# Side-chain changes in a minibinder against a DUF3168 protein

The target is a DUF3168 domain-containing protein. Its binding site combines a short helical stretch rich in hydrophobic side chains, the face of neighbouring strands, and adjoining loops that offer both polar and nonpolar groups.

Target sequence: MAVEDDIRRVAAPFVDDRVFPDEAPADTPLPYVTYQQIGGRPFTFLDGLPDKRNGRFQFNLWAETRDEASGLMRALADALELDAVLQATPLGELAGRSEPITKLRGAQQDFSIWFAR

The starting design is a helical minibinder of 79 residues: GAEELIAQLSEGEQQFVALLQEDPQGRQEMLEFLQQPESESQRYREEEAEIIQFLRLFGVSAETYQRNRELLRRALAAL

Predicted starting complex, target first:
């Protein structure tokens, strides 16, 4: 029902159920993925449907190596796009991330998702 | 005028135009997007992806959008 439930359903297989809105708990084992809805919609008509909302969701997937993070993020992106409910559209390119203090390696991808109001 | 141009669009695109008739700001934003040349910039590609995704809700394929891009611009301009 909620878009968060659908995101968790689709993402869970790639990260052993470690799917979190916004931030992961401290000491979460790798890999895990976080997602958050961010602002910045380009067109007012994206808000113009009575039954549906559009959101831009930023996903960050963290793993032990850059190759692992990128590979899992590509697989997750394909699954989000192909999912019959989410039918997500990737925005921009997959971007590598590094957390300088923790040394985590991440991959980031934004998606446009339509979901029920 | 616009009626003849609209009739040449796919049914889904006709529905999109009808939506924008009730949304002058959305119409203007769409016109501004369609008036610029096609680009490889990240901003252009993201905006185009959003448009294609939205049109898909109306049954419009990416191929139909690309084929009708100039016709759509003309129809929106003529409103």
């Amino acid at each position: 029902m909620a878009v968060e439930d659908d995101i968790r359903r689709v993402a869970a297989p790639f990260v052993d159920d470690r799917v979190f809105p916004d931030e992961a708990p401290a000491d979460t084992p790798l890999p895990y993925v976080t997602y958050q809805q961010i602002g910045g919609r380009p067109f007012t008509f994206l808000d113009g449907l009575p039954d549906k909302r559009n959101g831009r969701f930023q996903f960050n997937l963290w793993a032990e190596t850059r190759d692992e993070a990128s590979g899992l993020m590509r697989a997750l992106a394909d699954a989000l796009e192909l999912d019959a409910v989410l039918q997500a559209t990737p925005l921009g390119e997959l971007a590598g991330r590094s957390e300088p203090i923790t040394k985590l390696r991440g991959a980031q991808q934004d998606f446009s998702i339509w979901f029920a109001r | 005028g616009a009626e003849e141009l609209i009739a040449q669009l796919s049914e889904g695109e006709q529905q999109f135009v009808a939506l924008l008739q009730e949304d002058p700001q959305g119409r203007q934003e769409m016109l501004e997007f369609l008036q610029q040349p096609e680009s490889e910039s990240q901003r252009y590609r993201e905006e185009e992806a959003e448009i294609i995704q939205f049109l898909r809700l109306f049954g419009v394929s990416a191929e139909t959008y690309q084929r009708n891009r100039e016709l759509l611009r003309r129809a929106l301009a003529a409103l």

All structures and binding outcomes here are computed predictions, with no experimental measurements behind them.

In the starting model, the binder's helices 2 and 3 gather around target F43, T44 and F45. Helix 4 also meets this segment and runs across target W114 and the loop from T89 to E93. Each trial makes one change to the best design so far, called the parent.

## Trial 1: I51→L

According to the prediction, I51→L makes the binder worse at holding the target. Binder I51, in helix 4, rests against target F43, whereas the leucine variant cannot be placed reliably. The two side chains share size and hydrophobicity, so the position of the branch probably matters. Isoleucine stays.

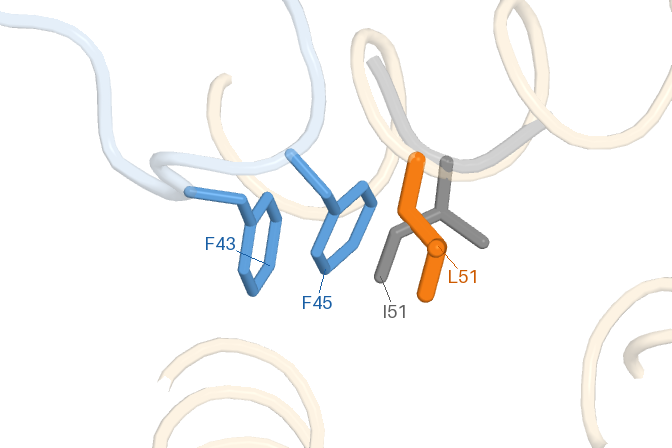
I51→L beside target F43 and F45, with the old side chain in gray, the new one in orange and target residues in blue. Here and below, any dashes link polar atoms that lie close in one sampled model; only those that persist from model to model count as bonds in the text.

## Trial 2: F54→N

If F54→N goes ahead, the parent is expected to remain the better binder by far. Binder F54, in helix 4, nestles among target F45, L46, L49 and W114. With asparagine, no dependable complex emerges. A small polar amide presumably cannot replace an aromatic ring in such oily surroundings, and the change is dropped.

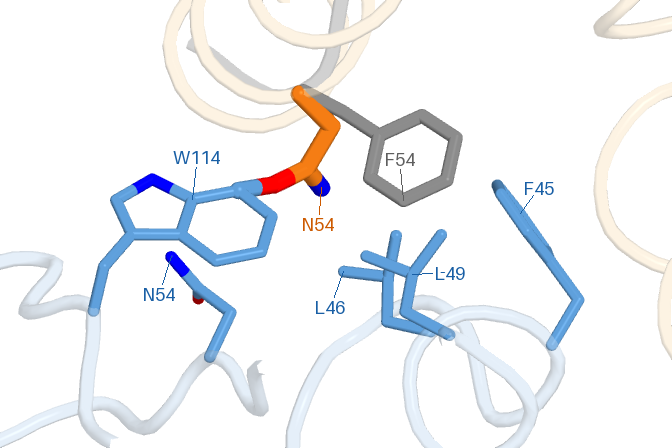
Binder F54→N among target F45, L46, L49 and W114.

## Trial 3: D23→F

The D23→F variant is predicted to bind far more loosely than the parent. Binder D23, in the loop before helix 3, hydrogen-bonds to target T44. A phenylalanine side chain cannot make that bond, which may explain why the variant finds no convincing position on the target. Aspartate is retained.

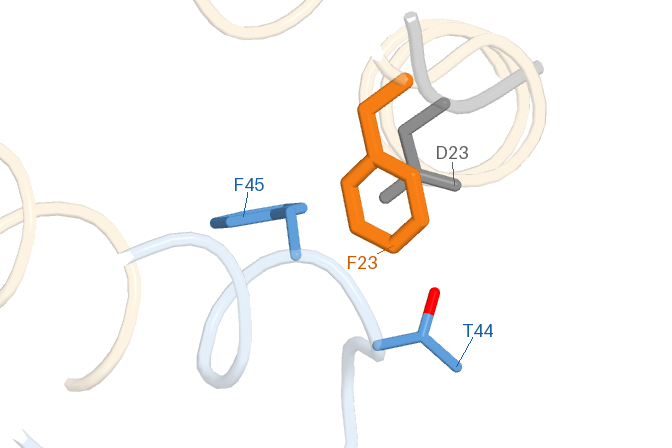
D23→F near target T44 and F45.

## Trial 4: E29→T

Against the parent, E29→T is computed to be far worse. Binder E29, in helix 3, lies against target F43 and T44 and hydrogen-bonds to both the backbone and side chain of T44. The variant has no well-defined binding mode. Threonine can form hydrogen bonds, but it is uncharged and probably too short to reach these partners. The parent stands.

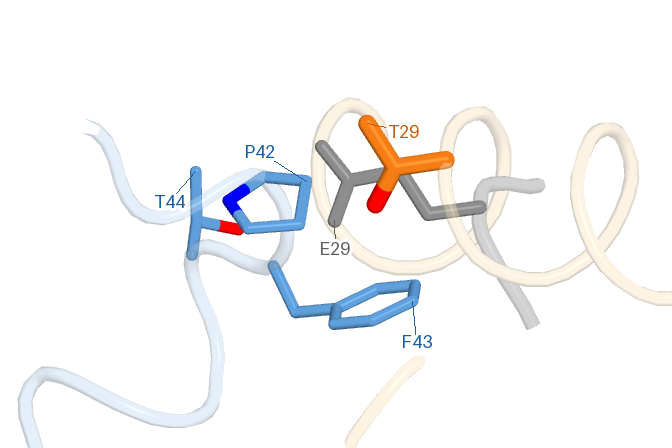
E29→T beside target P42, F43 and T44.

## Trial 5: Q53→N

By the prediction, Q53→N leaves the binder about as good at holding the target. Binder Q53, in helix 4, touches and hydrogen-bonds to target T89, S112 and W114. The shorter asparagine loses S112 but still bonds to T89 and touches W114, while binder L57 gains contact with target K52. That gain may offset the losses. Glutamine remains in the parent.

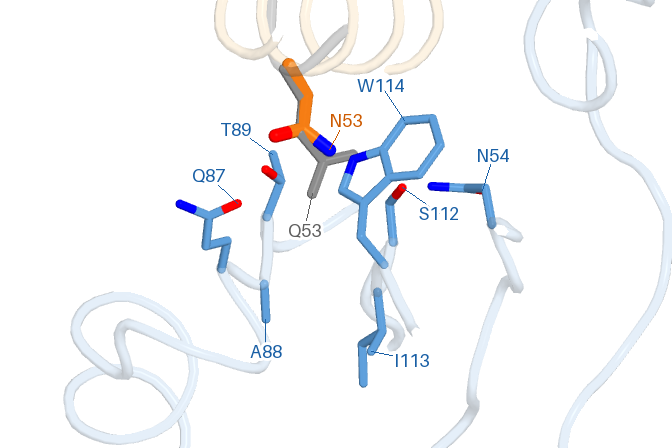
Q53→N facing target T89, S112 and W114.

## Trial 6: E47→Q

If E47→Q is made, the parent is predicted to be outperformed. This helix 4 residue lies against target P42 and F43 both before and after, so the contacts alone do not explain the gain. One possibility is that a neutral amide sheds water more easily than a carboxylate when it meets nonpolar rings. The Q47 design becomes the parent.

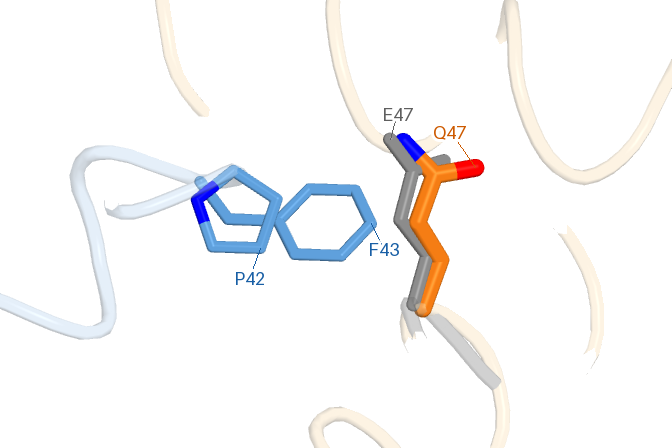
E47→Q against target P42 and F43.

## Trial 7: Q53→N

With Q47 in place, the Q53→N variant is expected to bind more loosely than the parent. Asparagine hydrogen-bonds to target T89 and S112, but gives up glutamine's bond to the S112 backbone and its close fit against S112 and W114. Farther away, binder D23 and G26 lose their hydrogen bonds to target T44, suggesting a shift across the interface. A change that is neutral in one background can thus be costly in another. Q53 is kept.

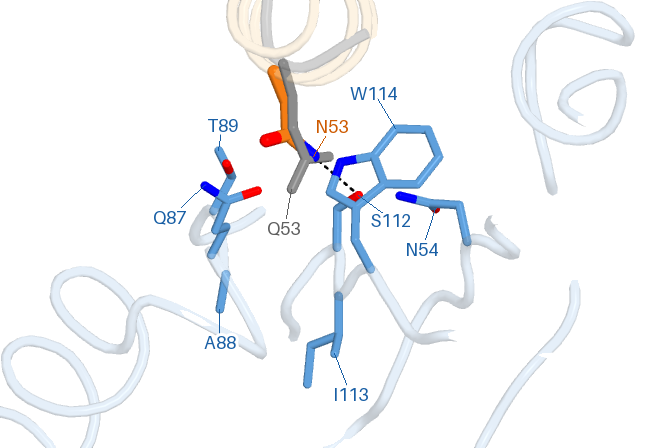
Q53→N with target T89, S112, I113 and W114 nearby.

## Trial 8: Q42→R

Compared with the parent, Q42→R is predicted to be worse. Binder Q42, in helix 4, sits against target G92, which arginine only grazes. So small a contact may matter less than the added length and positive charge, for which no target partner appears. The change is set aside.

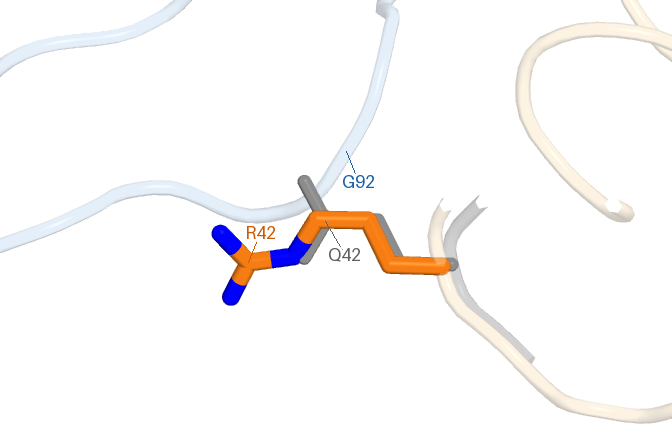
Q42→R next to target G92.

## Trial 9: E29→V

According to the model, E29→V makes the binder much worse at holding the target. Valine has no polar side-chain atoms to reproduce glutamate's hydrogen bonds with target T44, and its variant cannot be positioned with confidence. Hydrophobicity near target F43 is apparently no substitute. E29 stays.

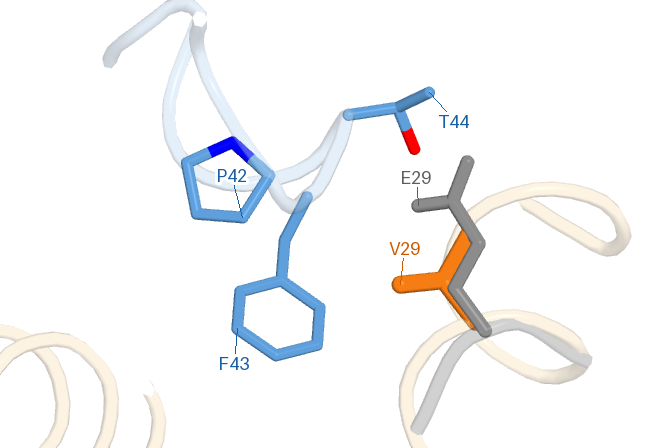
E29→V, with the variant laid onto the parent's pose, beside target P42, F43 and T44.

## Trial 10: E46→W

If E46→W is introduced, the parent is expected to be much the stronger binder. Binder E46, in helix 4, forms a salt bridge with target R56, lies along L91 and G92, and hydrogen-bonds to the G92 backbone. The tryptophan variant yields no trustworthy complex. Both the missing carboxylate and the bulky ring could contribute, and the parent is unchanged.

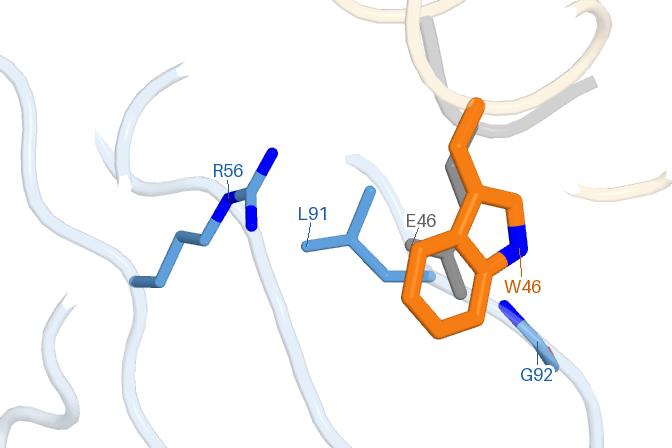
E46→W near target R56, L91 and G92.

## Trial 11: E50→K

The E50→K variant is modelled as a far looser binder than the parent. In the current parent, E50 projects from helix 4 against target P42, L46 and L91. With lysine, the binder's placement becomes uncertain. A long, positive side chain plausibly suits this nonpolar patch poorly, particularly with target R41 nearby. Lysine is not adopted.

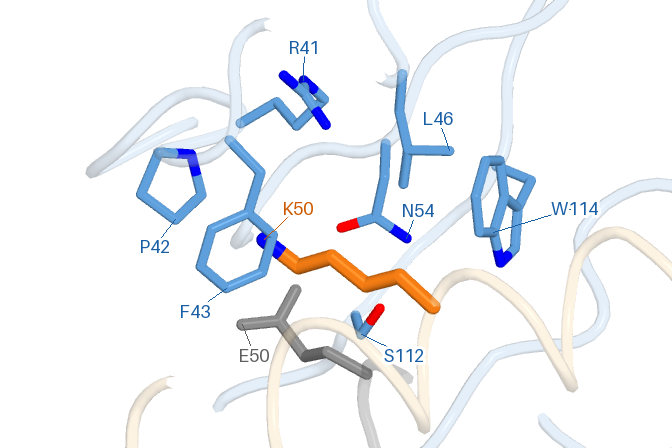
E50→K with target R41, P42, F43 and L46 around it.

## Trial 12: E29→N

Relative to the parent, E29→N is computed to be far worse. Where glutamate bonds to target T44, the asparagine variant gives no reliable arrangement to inspect. Threonine, valine and asparagine are all shorter than glutamate and all neutral, so reach, charge or both seem necessary; these trials cannot separate the two. Glutamate is kept.

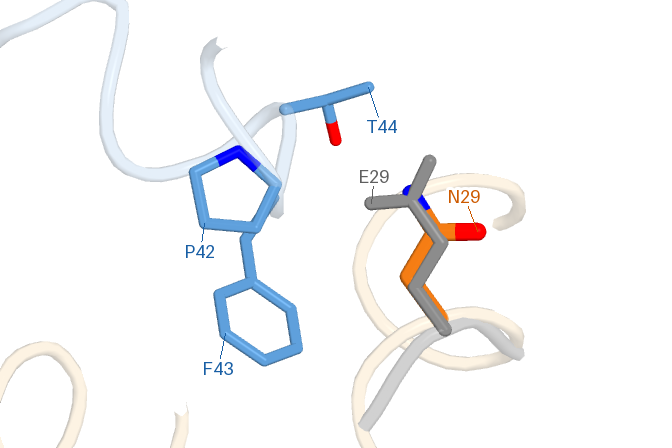
E29→N, with the variant superimposed on the parent's pose, near target P42, F43 and T44.

## Trial 13: G26→K

The prediction has G26→K making the binder far worse at holding the target. Binder G26, in helix 3, comes close enough to hydrogen-bond to target T44 through its backbone. The lysine variant settles into no clear binding position, perhaps because a long side chain blocks that close approach. Glycine remains.

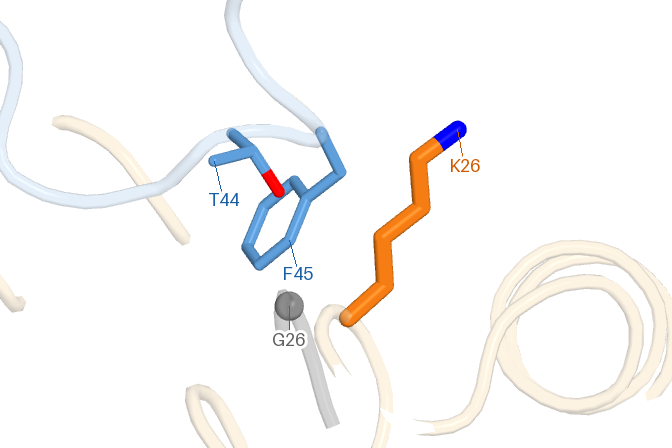
G26→K beside target T44 and F45.

## Trial 14: E50→L

If E50→L goes ahead, the parent is predicted to be outperformed by a wide margin. Leucine keeps glutamate's contacts with target P42 and L91, though not L46, and binder Q53 regains a hydrogen bond to target W114 seen in the starting design. The likely benefit is chemical: leucine covers a nonpolar patch without the cost of burying a charge. L50 joins Q47 in the new parent.

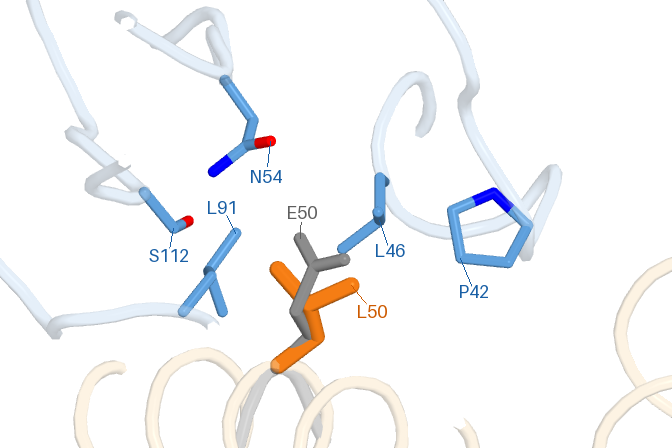
E50→L among target P42, L46 and L91.

## Trial 15: Q42→N

The Q42→N variant is expected to bind about on par with the parent. Glutamine touches target G92, whereas asparagine makes no lasting contact with the target. That contact therefore seems dispensable, which suggests that arginine's earlier penalty comes from its size or charge. The parent keeps Q42.

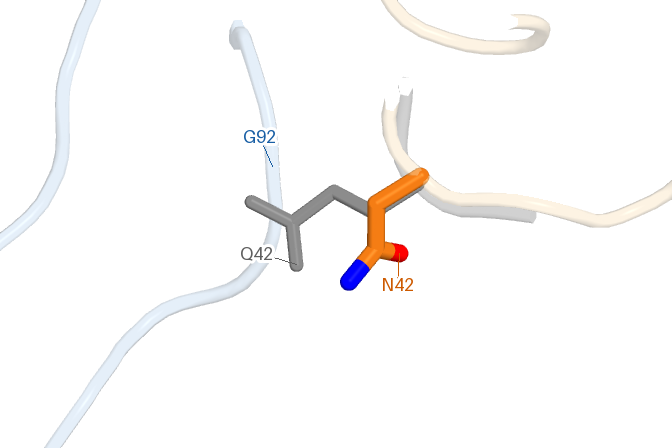
Q42→N near target G92.

## Trial 16: L50→I

Against the parent, L50→I is predicted to be roughly equivalent. Isoleucine retains target P42 and L91 and also reaches F43 and L46, while binder F33 loses touch with target F43. The trade appears even, consistent with hydrophobic character mattering more here than exact branching. Leucine is carried forward.

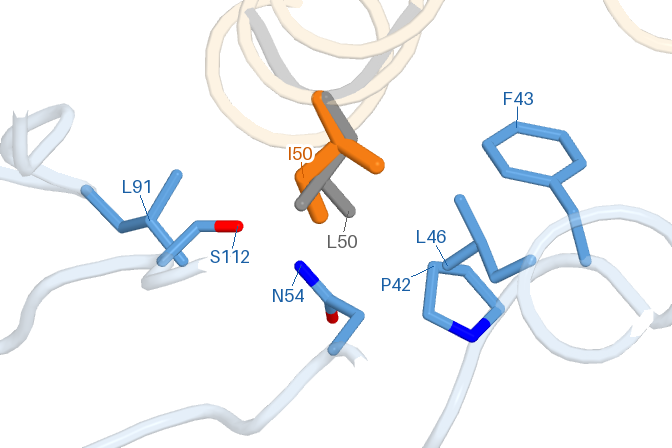
L50→I amid target P42, F43, L46 and L91.

## Trial 17: E46→R

According to the prediction, E46→R makes the binder worse at holding the target. Arginine gives up the salt bridge to target R56 and the contacts with G92, instead pairing with target D110 and bonding to the backbone of L91, which it still touches. Elsewhere, hydrogen bonds from binder E29 to target T44 and from binder Q53 to target W114 are lost, as is the contact of binder F54 with target L46. The new salt bridge seems not to repay these losses, and E46 stays.

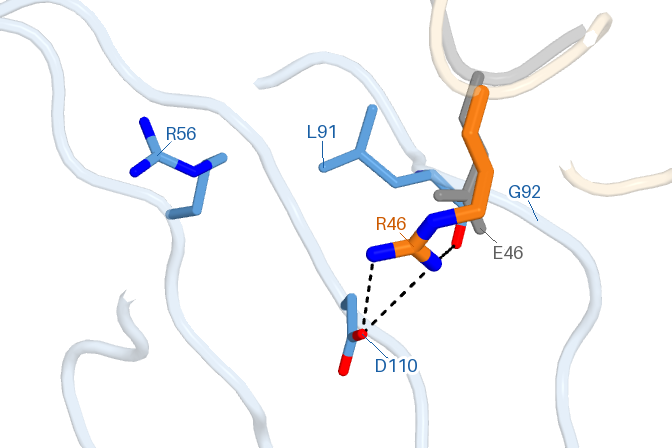
E46→R with target R56, L91, G92 and D110.

## The resulting design: E47→Q + E50→L

The best design overall carries E47→Q + E50→L and is predicted to bind far better than the starting design.

Final sequence: GAEELIAQLSEGEQQFVALLQEDPQGRQEMLEFLQQPESESQRYREQEALIIQFLRLFGVSAETYQRNRELLRRALAAL

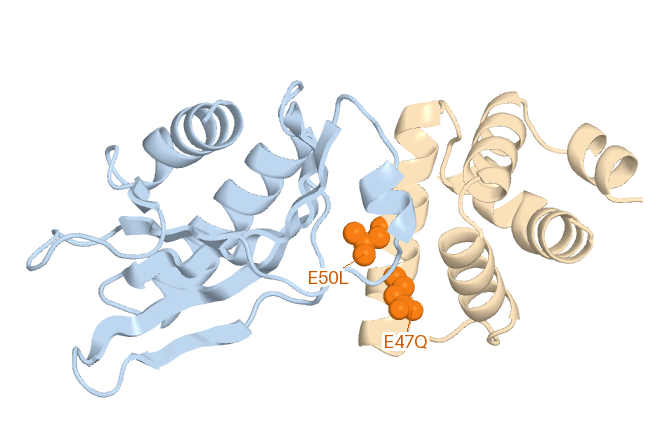
The whole final complex, with the target in pale blue, the binder in pale orange and the side chains from E47→Q + E50→L as orange spheres.

## What this target wants from a binder

The predictions favor uncharged side chains where binder helix 4 covers the target's nonpolar surface: glutamine at 47 against target P42 and F43, and leucine or isoleucine at 50 against target P42 and L91. They prefer isoleucine to leucine at binder position 51, and strongly prefer phenylalanine to asparagine at 54, amid target F45, L46, L49 and W114.

Around this core, they favor polar groups that reach specific partners. Binder D23 and E29 hydrogen-bond to target T44, with G26 apparently allowing a close approach. Binder E46 pairs with target R56 and the G92 backbone, and binder Q53 is the safer choice for spanning target T89, S112 and W114. Binder position 42 accepts glutamine or asparagine.

The predictions disfavor charge at binder position 50, especially lysine, along with short neutral residues at 29 and bulky or positive replacements like those tried at 23, 26, 42 and 46.